# Reading a nanobody interface on a Pantoea VRR-NUC protein

Target, a VRR-NUC domain-containing protein from Pantoea: MEMFRADDDWLKGYVARTGKGKNVLAQRNTKTNILGEIDKAQRASKKEVSPHKRALDALAKDPSLLKGHQEHFEQVRIFWHFEQHHPDIYLRLVATPNGGWRGQKAGGYMKAEGQKKSYPDMSLDMPKGVYHGMRIELKYGSNGLDEGQVRYLRQLREDGYHSVHCVGMTEAIEAIMAYWYLQPGQLLPPRERDLKWAA

Starting nanobody (VHH): QVQLQESGGGLVEAGGSLRLSCLGSGLAYILLKYGWFRQAPGKEREFVASISLVFNSTNYADSVKGRFTISRDNAKNTVYLQMSSLKPEDTAVYYCAGRRLRGGWVWGQGTQVTVSS

Co-folded model of the target and the binder:
């Protein structure tokens, strides 16, 4: 009997394909000439490379980038999955801004603009079922929620959102897909992981 | 609390067509992969077709490629198997199955398809 394997086969294929990215360190080739310009023009006529794919290609080339950044790459994988397979979800799935590309000074700048510590990592801005939208706190490994994260997740539930705590890419994708297919008036069953913090 | 119910089976002449339906009820909307399987008398149950909501993709057994099409109507929570160019060897009980990303299969009770020559 042909087995319906868990989507672990998808993940393995995903990692394998992103490991075939071009060597961007060839940037040390600084010669600018007519042949190089022609090659660049030919590549520009192709589809623009996804920022999520680019990040995963870099990880495949240099696995040491994963150290200390497991949650980051799980989130990158989530966004690339939806960009590839569900453009409608991808359009509405938004990461919460943080100061990752700026130093400590940029953190103060973002807080002045309203950035909130402990706010969930991702928002899905489409009403489904009885909910106004989805809010997702993503963790990796055995990391748990802190008090501020729990407070926000609870407040969002009181406000009519489906807020969830997910550990790893597979769990987050499952939760998002279950939400996405809700019909008007339907509720999601309690997730075991959320029983610890949700009323 | 998750139930799948097949319908649309019957008797059809070779070369004919049938559309099977698989209606999900209860919490069936949490299932993210669906499949059709079939079992002929005296044979083992075999894979026919699948649709993954996670990957937005379909897969088919070689024996039915080009003749069968799996699809889903999200609003009706119904999975279909459109069968065309039917052959006597397609005669079997057809089962719908569904699963979450992790965990076992939920099975329907089956619908008989008989293709006469």
């Amino acid at each position: 009997m042909e087995m319906f394997r868990a989507d672990d086969d998808w993940l393995k294929g995903y990692v394998a394909r992103t490991g075939k990215g071009k060597n961007v360190l060839a940037q040390r080739n600084t010669k600018t000439n007519i042949l190089g310009e022609i090659d660049k023009a030919q590549r520009a006529s192709k589809k623009e490379v996804s920022p999520h794919k680019r990040a995963l290609d870099a990880l495949a080339k240099d696995p040491s980038l994963l150290k200390g950044h497991q949650e980051h790459f799980e989130q990158v994988r989530i966004f690339w999955h939806f960009e590839q397979h569900h453009p409608d979800i991808y359009l509405r799935l938004v990461a919460t801004p943080n100061g990752g590309w700026r130093g400590q000074k940029a953190g103060g700048y973002m807080k002045a603009e309203g950035q909130k510590k402990s706010y969930p990592d991702m928002s899905l801005d489409m009403p489904k079922g009885v909910y106004h939208g989805m809010r997702i706190e993503l963790k990796y490994g055995s990391n748990g929620l802190d008090e501020g994260q729990v407070r926000y997740l609870r407040q969002l539930r009181e406000d009519g959102y489906h807020s969830v705590h997910c550990v790893g890419m597979t769990e987050a994708i499952e939760a998002i897909m279950a939400y996405w297919y809700l019909q008007p008036g339907q509720l999601l069953p309690p997730r075991e992981r959320d029983l610890k913090w949700a009323a | 609390q998750v139930q799948l119910q097949e319908s649309g089976g019957g008797l059809v002449e070779a070369g004919g067509s049938l559309r099977l339906s698989c209606l999900g009820s209860g919490l069936a909307y949490i299932l993210l992969k669906y499949g059709w399987f079939r079992q002929a008398p005296g044979k083992e149950r075999e894979f026919v077709a699948s649709i993954s909501l996670v990957f937005n993709s379909t897969n088919y057994a070689d024996s039915v490629k080009g003749r069968f099409t799996i699809s889903r109507d999200n609003a009706k929570n119904t999975v279909y198997l459109q069968m065309s160019s039917l052959k006597p060897e397609d005669t079997a009980v057809y089962y719908c199955a569904g699963r979450r990303l992790r965990g076992g299969w939920v099975w329907g009770q089956g619908t008989q398809v008989t293709v006469s020559s």

Residues are numbered sequentially along each chain, without an antibody numbering scheme. All structures and outcomes here came from computation, not experiment.

The target site comprised helical residues His81, His85 and a stretch from Thr170 to Tyr181, plus loop residues including His86 and Leu182 to Pro189. The nanobody's CDR1 lay against that last loop and the preceding helix, while CDR2 hydrogen-bonded to the histidines. In CDR3, Arg100 formed a salt bridge with target Glu174. The starting design served as the first lead.

## Trial 1: V54N/L101K

V54N/L101K was predicted to bind more loosely than the current lead and was dropped. Val54 had hydrogen-bonded through its backbone to target His81 and His86, and Leu101 had rested against target Thr170 and Glu174. The variant could not be placed reliably. Both changes made nonpolar side chains polar, perhaps raising the cost of burying them.

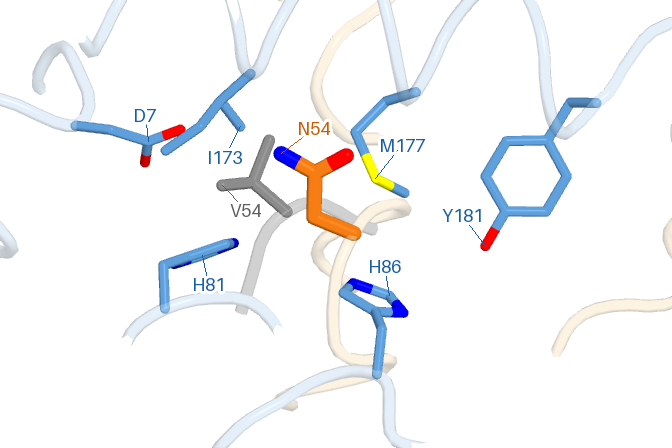
V54N, overlaid on the earlier pose near target His81, His86 and Ile173, with the old side chain gray, the new one orange and target residues blue. Each close-up shows one of several predicted models, with close polar atoms joined by dashes; the text counts only contacts that most of the models share.

## Trial 2: I30T/R99N/R100K

I30T/R99N/R100K disfavored binding in the model and was set aside. Ile30 had grazed target Pro189, Arg99 had no lasting partner, and Arg100 had paired with target Glu174. Lysine keeps the charge but lacks arginine's broad hydrogen-bonding group. That may have mattered, but no dependable pose emerged to check it against.

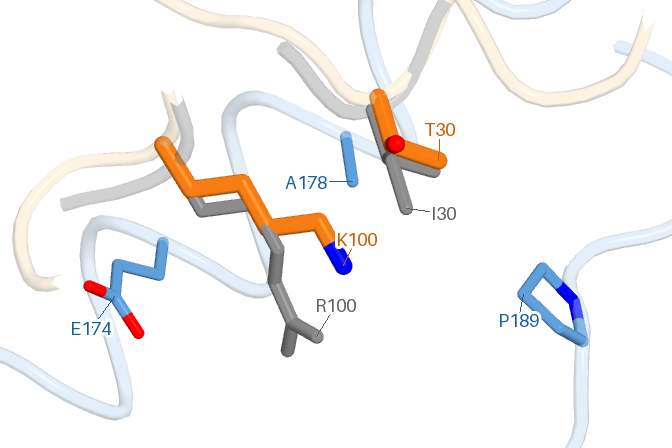
I30T and R100K near target Glu174, Ala178 and Pro189.

## Trial 3: K33E

With K33E, predicted binding improved, and the variant became the current lead. Lys33 in CDR1 had made no consistent contact, whereas Glu33 lay against target Trp10 as the nanobody repositioned. The charge reversal may have suited that part of the surface, although no new salt bridge appeared.

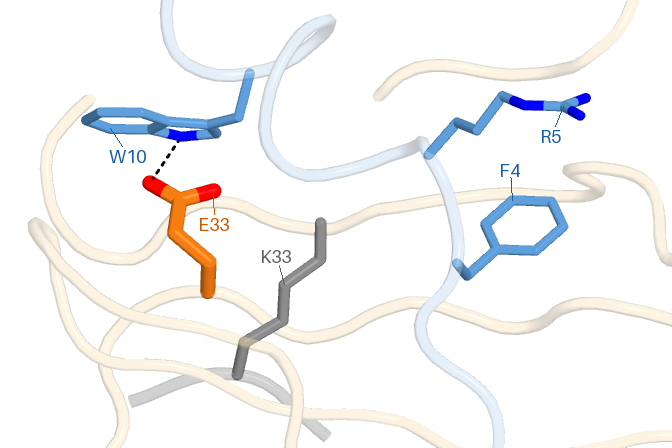
K33E near target Phe4, Arg5 and Trp10.

## Trial 4: L27Y/Y29M/T58V

L27Y/Y29M/T58V was predicted to be superior to the current lead and replaced it. Leu27 had touched target Pro189, and the larger Tyr27 also covered Leu188. Tyr29 had met target Leu182 and Gln186 and hydrogen-bonded to the Leu187 backbone. Met29 gave up that bond but added Ala178, Tyr181 and Leu188, suggesting that a flexible, nonpolar chain fitted this hydrophobic patch well.

Val58 brushed target Lys22, where threonine had made no regular contact. In the adjusted pose, the Leu101 backbone also bonded to target Glu174, and Arg102 paired with target Asp7, so credit could not be apportioned.

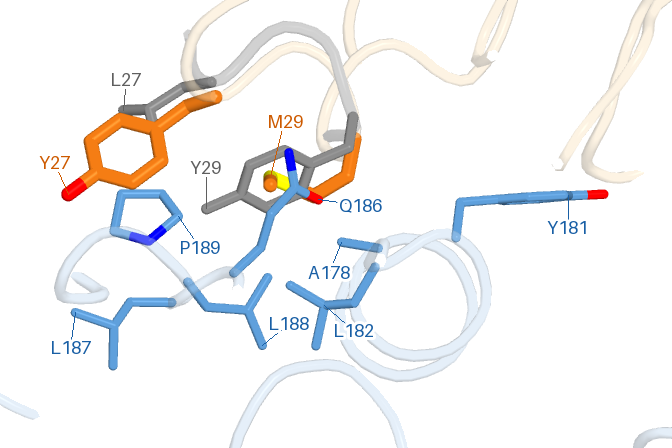
Y29M and L27Y near target Tyr181, Leu182, Leu188 and Pro189, with the old binder overlaid on the new pose.

## Trial 5: S52D/G104P

S52D/G104P was modelled as a stronger binder and became the current lead. Neither position held onto the target before or after. The nanobody moved, losing the Arg102 salt bridge and the contacts of Phe55 with target Tyr14 and Leu101 with target Trp10. The contacts did not explain the gain, though proline may have stiffened CDR3.

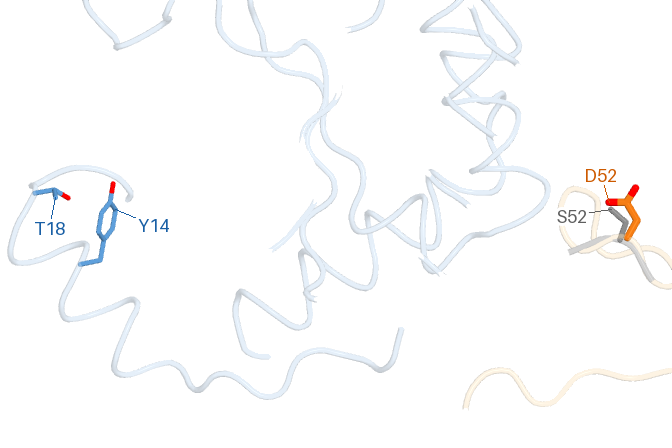
S52D near target Tyr14 and Thr18.

## Trial 6: L53I/F55W

L53I/F55W was expected to bind less tightly than the current lead and was dropped. Ile53 kept leucine's contacts with target His86 and Tyr181 and added Met177. Phe55 had sat against target His81 and His85, while the bulkier Trp55 left His81 and reached Trp10, Tyr14 and Arg17. Met29 lost target Tyr181, and the backbone bond to target Gln183 passed from Asn74 to Ala75. Wider reach apparently did not compensate for the disturbed fit.

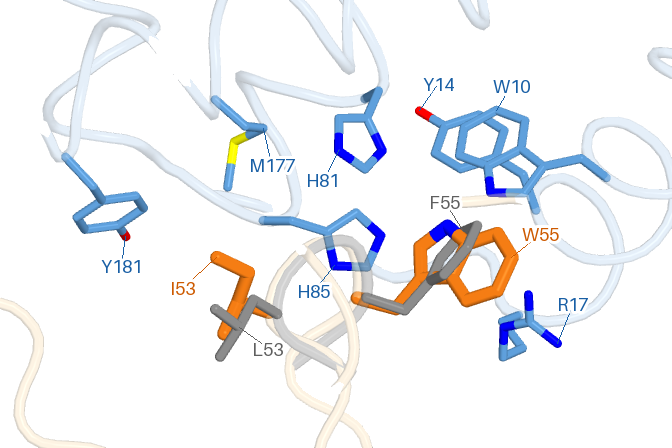
F55W and L53I near target Trp10, His81, His85 and Tyr181, with the old binder overlaid on the new pose.

## Trial 7: M29F/L32F/R102G

M29F/L32F/R102G strongly disfavored predicted binding and was discarded. Met29 had filled the hydrophobic patch, Leu32 had lain along target Glu174, Met177 and Tyr181, and Arg102 had skimmed target Thr170. None of the replacements kept a stable contact. The nanobody settled differently, bringing Ile30 onto target Tyr181 and pulling Tyr27 off target Leu188. Rigid rings may not have fitted where aliphatic chains had.

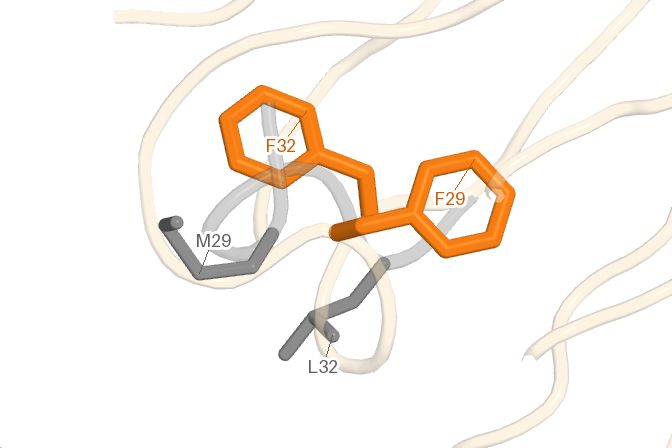
M29F and L32F, with the old binder overlaid on the new pose and no target residue near enough to draw.

## Trial 8: V54Q

With V54Q, computed binding deteriorated sharply, so Val54 stayed. The variant had no trustworthy pose. Valine's bonds to target His81 and His86 used its backbone, which glutamine also has, so the longer, polar side chain presumably kept that backbone from seating properly.

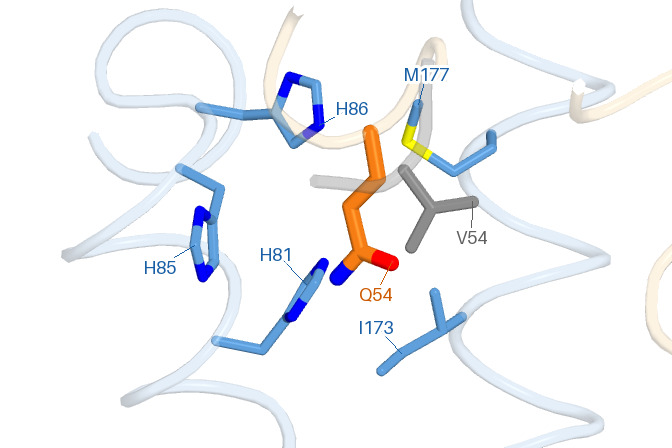
V54Q, overlaid on the earlier pose near target His81, His86, Ile173 and Met177.

## Trial 9: Y27R/L32R/F55H

Y27R/L32R/F55H was predicted to be far inferior to the current lead and was rejected. Tyr27 had covered target Leu188 and Pro189, Leu32 the helix around Met177, and Phe55 the His81 and His85 pair. No convincing complex was found. Putting charged or more polar groups at these packing positions plausibly cost hydrophobic burial.

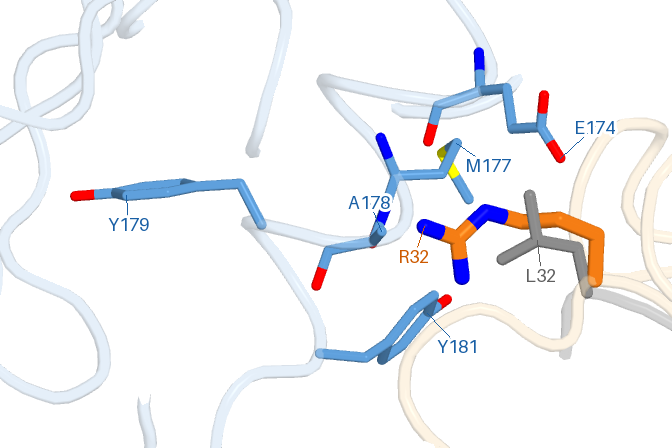
L32R, overlaid on the earlier pose near target Glu174, Met177 and Tyr181.

## Trial 10: I30L/L53Y/V54M

I30L/L53Y/V54M was modelled as a much weaker binder and was dropped. Leu30 still touched target Pro189, Tyr53 retained target His86 and Tyr181, and Met54 kept its backbone bonds while adding target Ile173. Framework Arg72 gained a hydrogen bond to target Tyr181, but Tyr27 lost Leu188 and Leu101 lost Glu174. The larger CDR2 side chains may have unsettled the other loops.

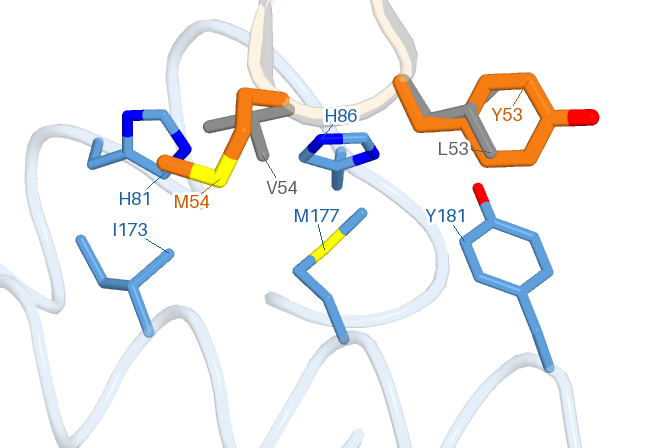
V54M and L53Y near target His81, His86, Ile173 and Tyr181.

## Trial 11: L53I/F55Y/L101F

L53I/F55Y/L101F was expected to bind far more loosely, and the current lead stood. Each position kept its target partners: His86 and Tyr181 for Ile53, His81 and His85 for Tyr55, and Thr170 and Glu174 for Phe101. The contacts therefore left the loss unexplained.

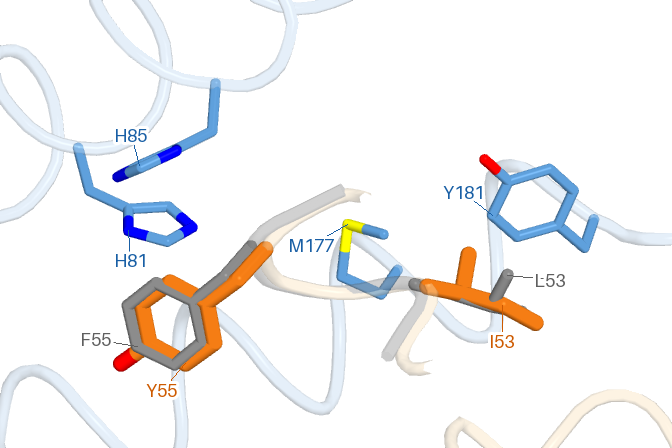
L53I and F55Y near target His81, His85, Met177 and Tyr181.

## Trial 12: Y27F/R100T/L101P

Y27F/R100T/L101P weighed heavily against binding in the model and was set aside. No reliable pose was obtained. Phe27 lacked only the hydroxyl of the tyrosine beside target Leu188 and Pro189. More drastically, Thr100 could not form a salt bridge with target Glu174, and Pro101 constrained the backbone where leucine had met target Thr170. The CDR3 changes were the likelier, though unproven, cause.

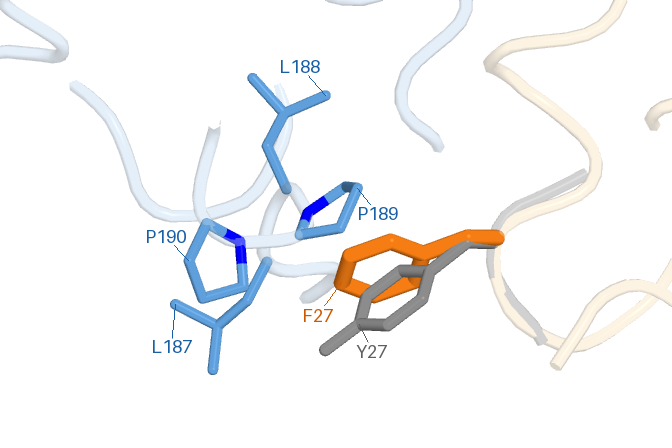
Y27F, overlaid on the earlier pose near target Leu188 and Pro189.

## Trial 13: L101F

With L101F, predicted binding held roughly steady, and Leu101 was retained. Phenylalanine lay against target Thr170 and Glu174 just as leucine had, suggesting room for either hydrophobic shape. The loss in trial 11 thus probably involved its CDR2 changes.

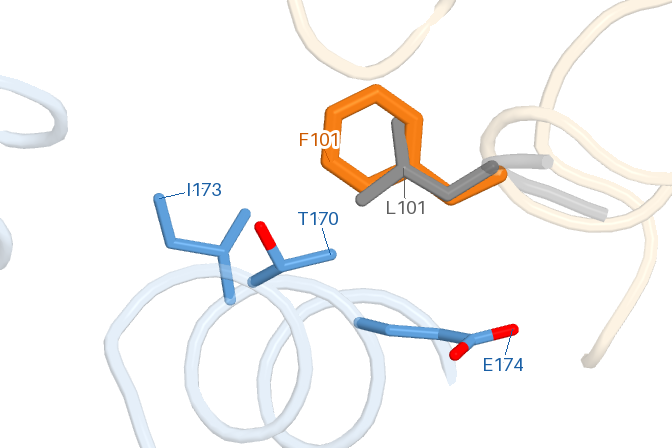
L101F near target Thr170, Ile173 and Glu174.

## Trial 14: Y27L/M29Y

Y27L/M29Y was predicted to be greatly inferior to the current lead and was rejected. It restored the starting residues at both positions and altered the pose. Leu27 kept target Pro189 but lost Leu188. Tyr29 regained its bond to the target Leu187 backbone but lacked methionine's contacts with Ala178 and Tyr181. This reversal supported Tyr27 and Met29 as a pair, and suggested that nonpolar coverage outweighed the hydrogen bond.

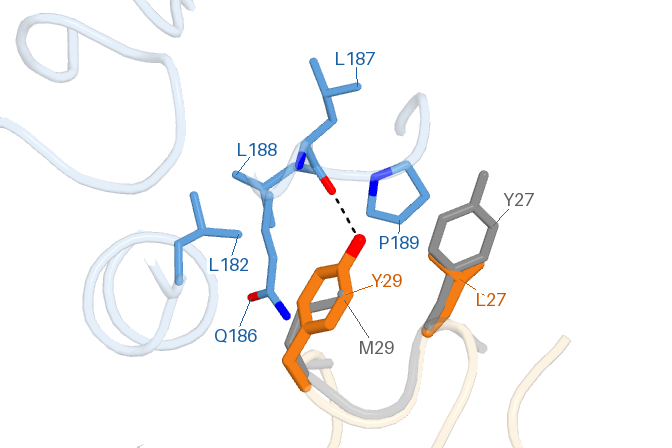
M29Y and Y27L near target Leu182, Leu187, Leu188 and Pro189, with the old binder overlaid on the new pose.

## Trial 15: Y27L/R102G/G103T

Y27L/R102G/G103T was modelled as a far weaker binder and was dropped. Leu27 again missed target Leu188. Gly102 lost arginine's light touch on target Thr170, and position 103 remained unengaged. Neighboring Leu101 came away from target Thr170 and Glu174, perhaps because moving the glycine reshaped CDR3.

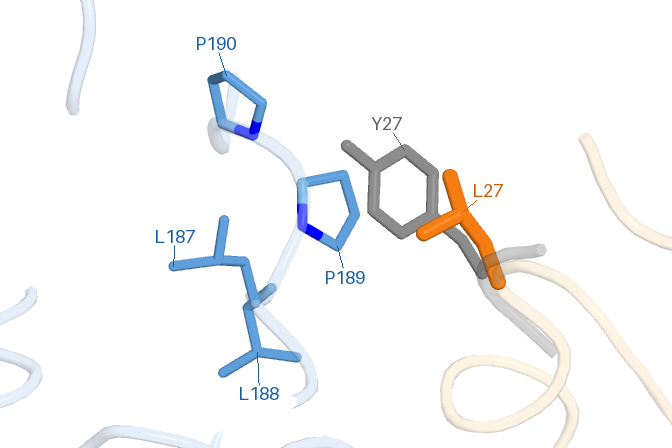
Y27L near target Leu188 and Pro189.

## Trial 16: Y27L/M29Y/F55Y

Y27L/M29Y/F55Y was expected to bind much less tightly and was not kept. It repeated the CDR1 reversal and added a hydroxyl to the ring beside target His81 and His85. The model could not place this variant with confidence. Because the reversal was already costly, the effect of F55Y remained unclear.

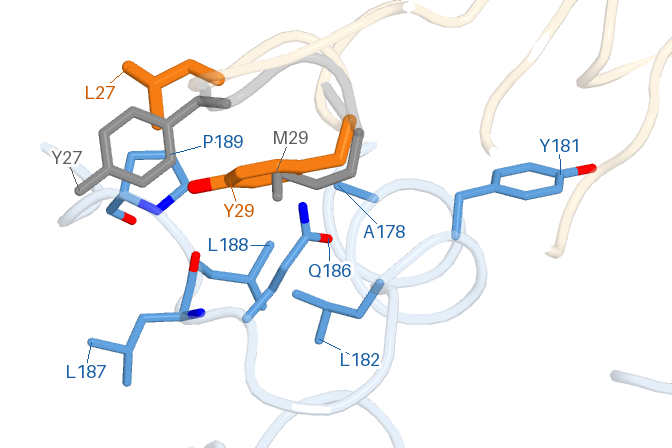
M29Y and Y27L, overlaid on the earlier pose near target Tyr181, Leu182, Leu188 and Pro189.

## What the target wants

The best design came from trial 5 and carried L27Y/Y29M/K33E/S52D/T58V/G104P. It was predicted to bind far better than the start, with a moderately confident interface.

Final sequence: QVQLQESGGGLVEAGGSLRLSCLGSGYAMILLEYGWFRQAPGKEREFVASIDLVFNSVNYADSVKGRFTISRDNAKNTVYLQMSSLKPEDTAVYYCAGRRLRGPWVWGQGTQVTVSS

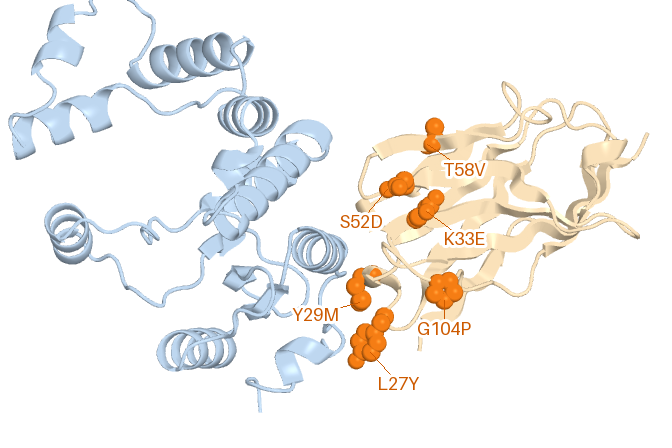
The final complex, with the target pale blue, the binder pale orange and side chains that differ from the start as orange spheres.

In CDR1, the predictions favor an aromatic Tyr27 over target Leu188 and Pro189, flexible Met29 in the patch around Tyr181 and Leu182, and aliphatic Leu32 against Met177. In CDR2, they favor Leu53, compact nonpolar Val54 and Phe55, with positions 53, 54 and 56 hydrogen-bonding to the target histidines. Framework Arg72 and Asn74 also lean on target Tyr181. In CDR3, they favor Arg100 opposite target Glu174, followed by leucine or phenylalanine. Outside these main contacts, Glu33 was favored alone, and Asp52 with Pro104 as a pair.

The predictions argue against longer or polar side chains at 54, charges or rigid rings replacing the aliphatic CDR1 contacts, extra bulk at 53 or 55, and loss of Arg100. Only V54Q was isolated among these, so the other warnings rest on combined changes.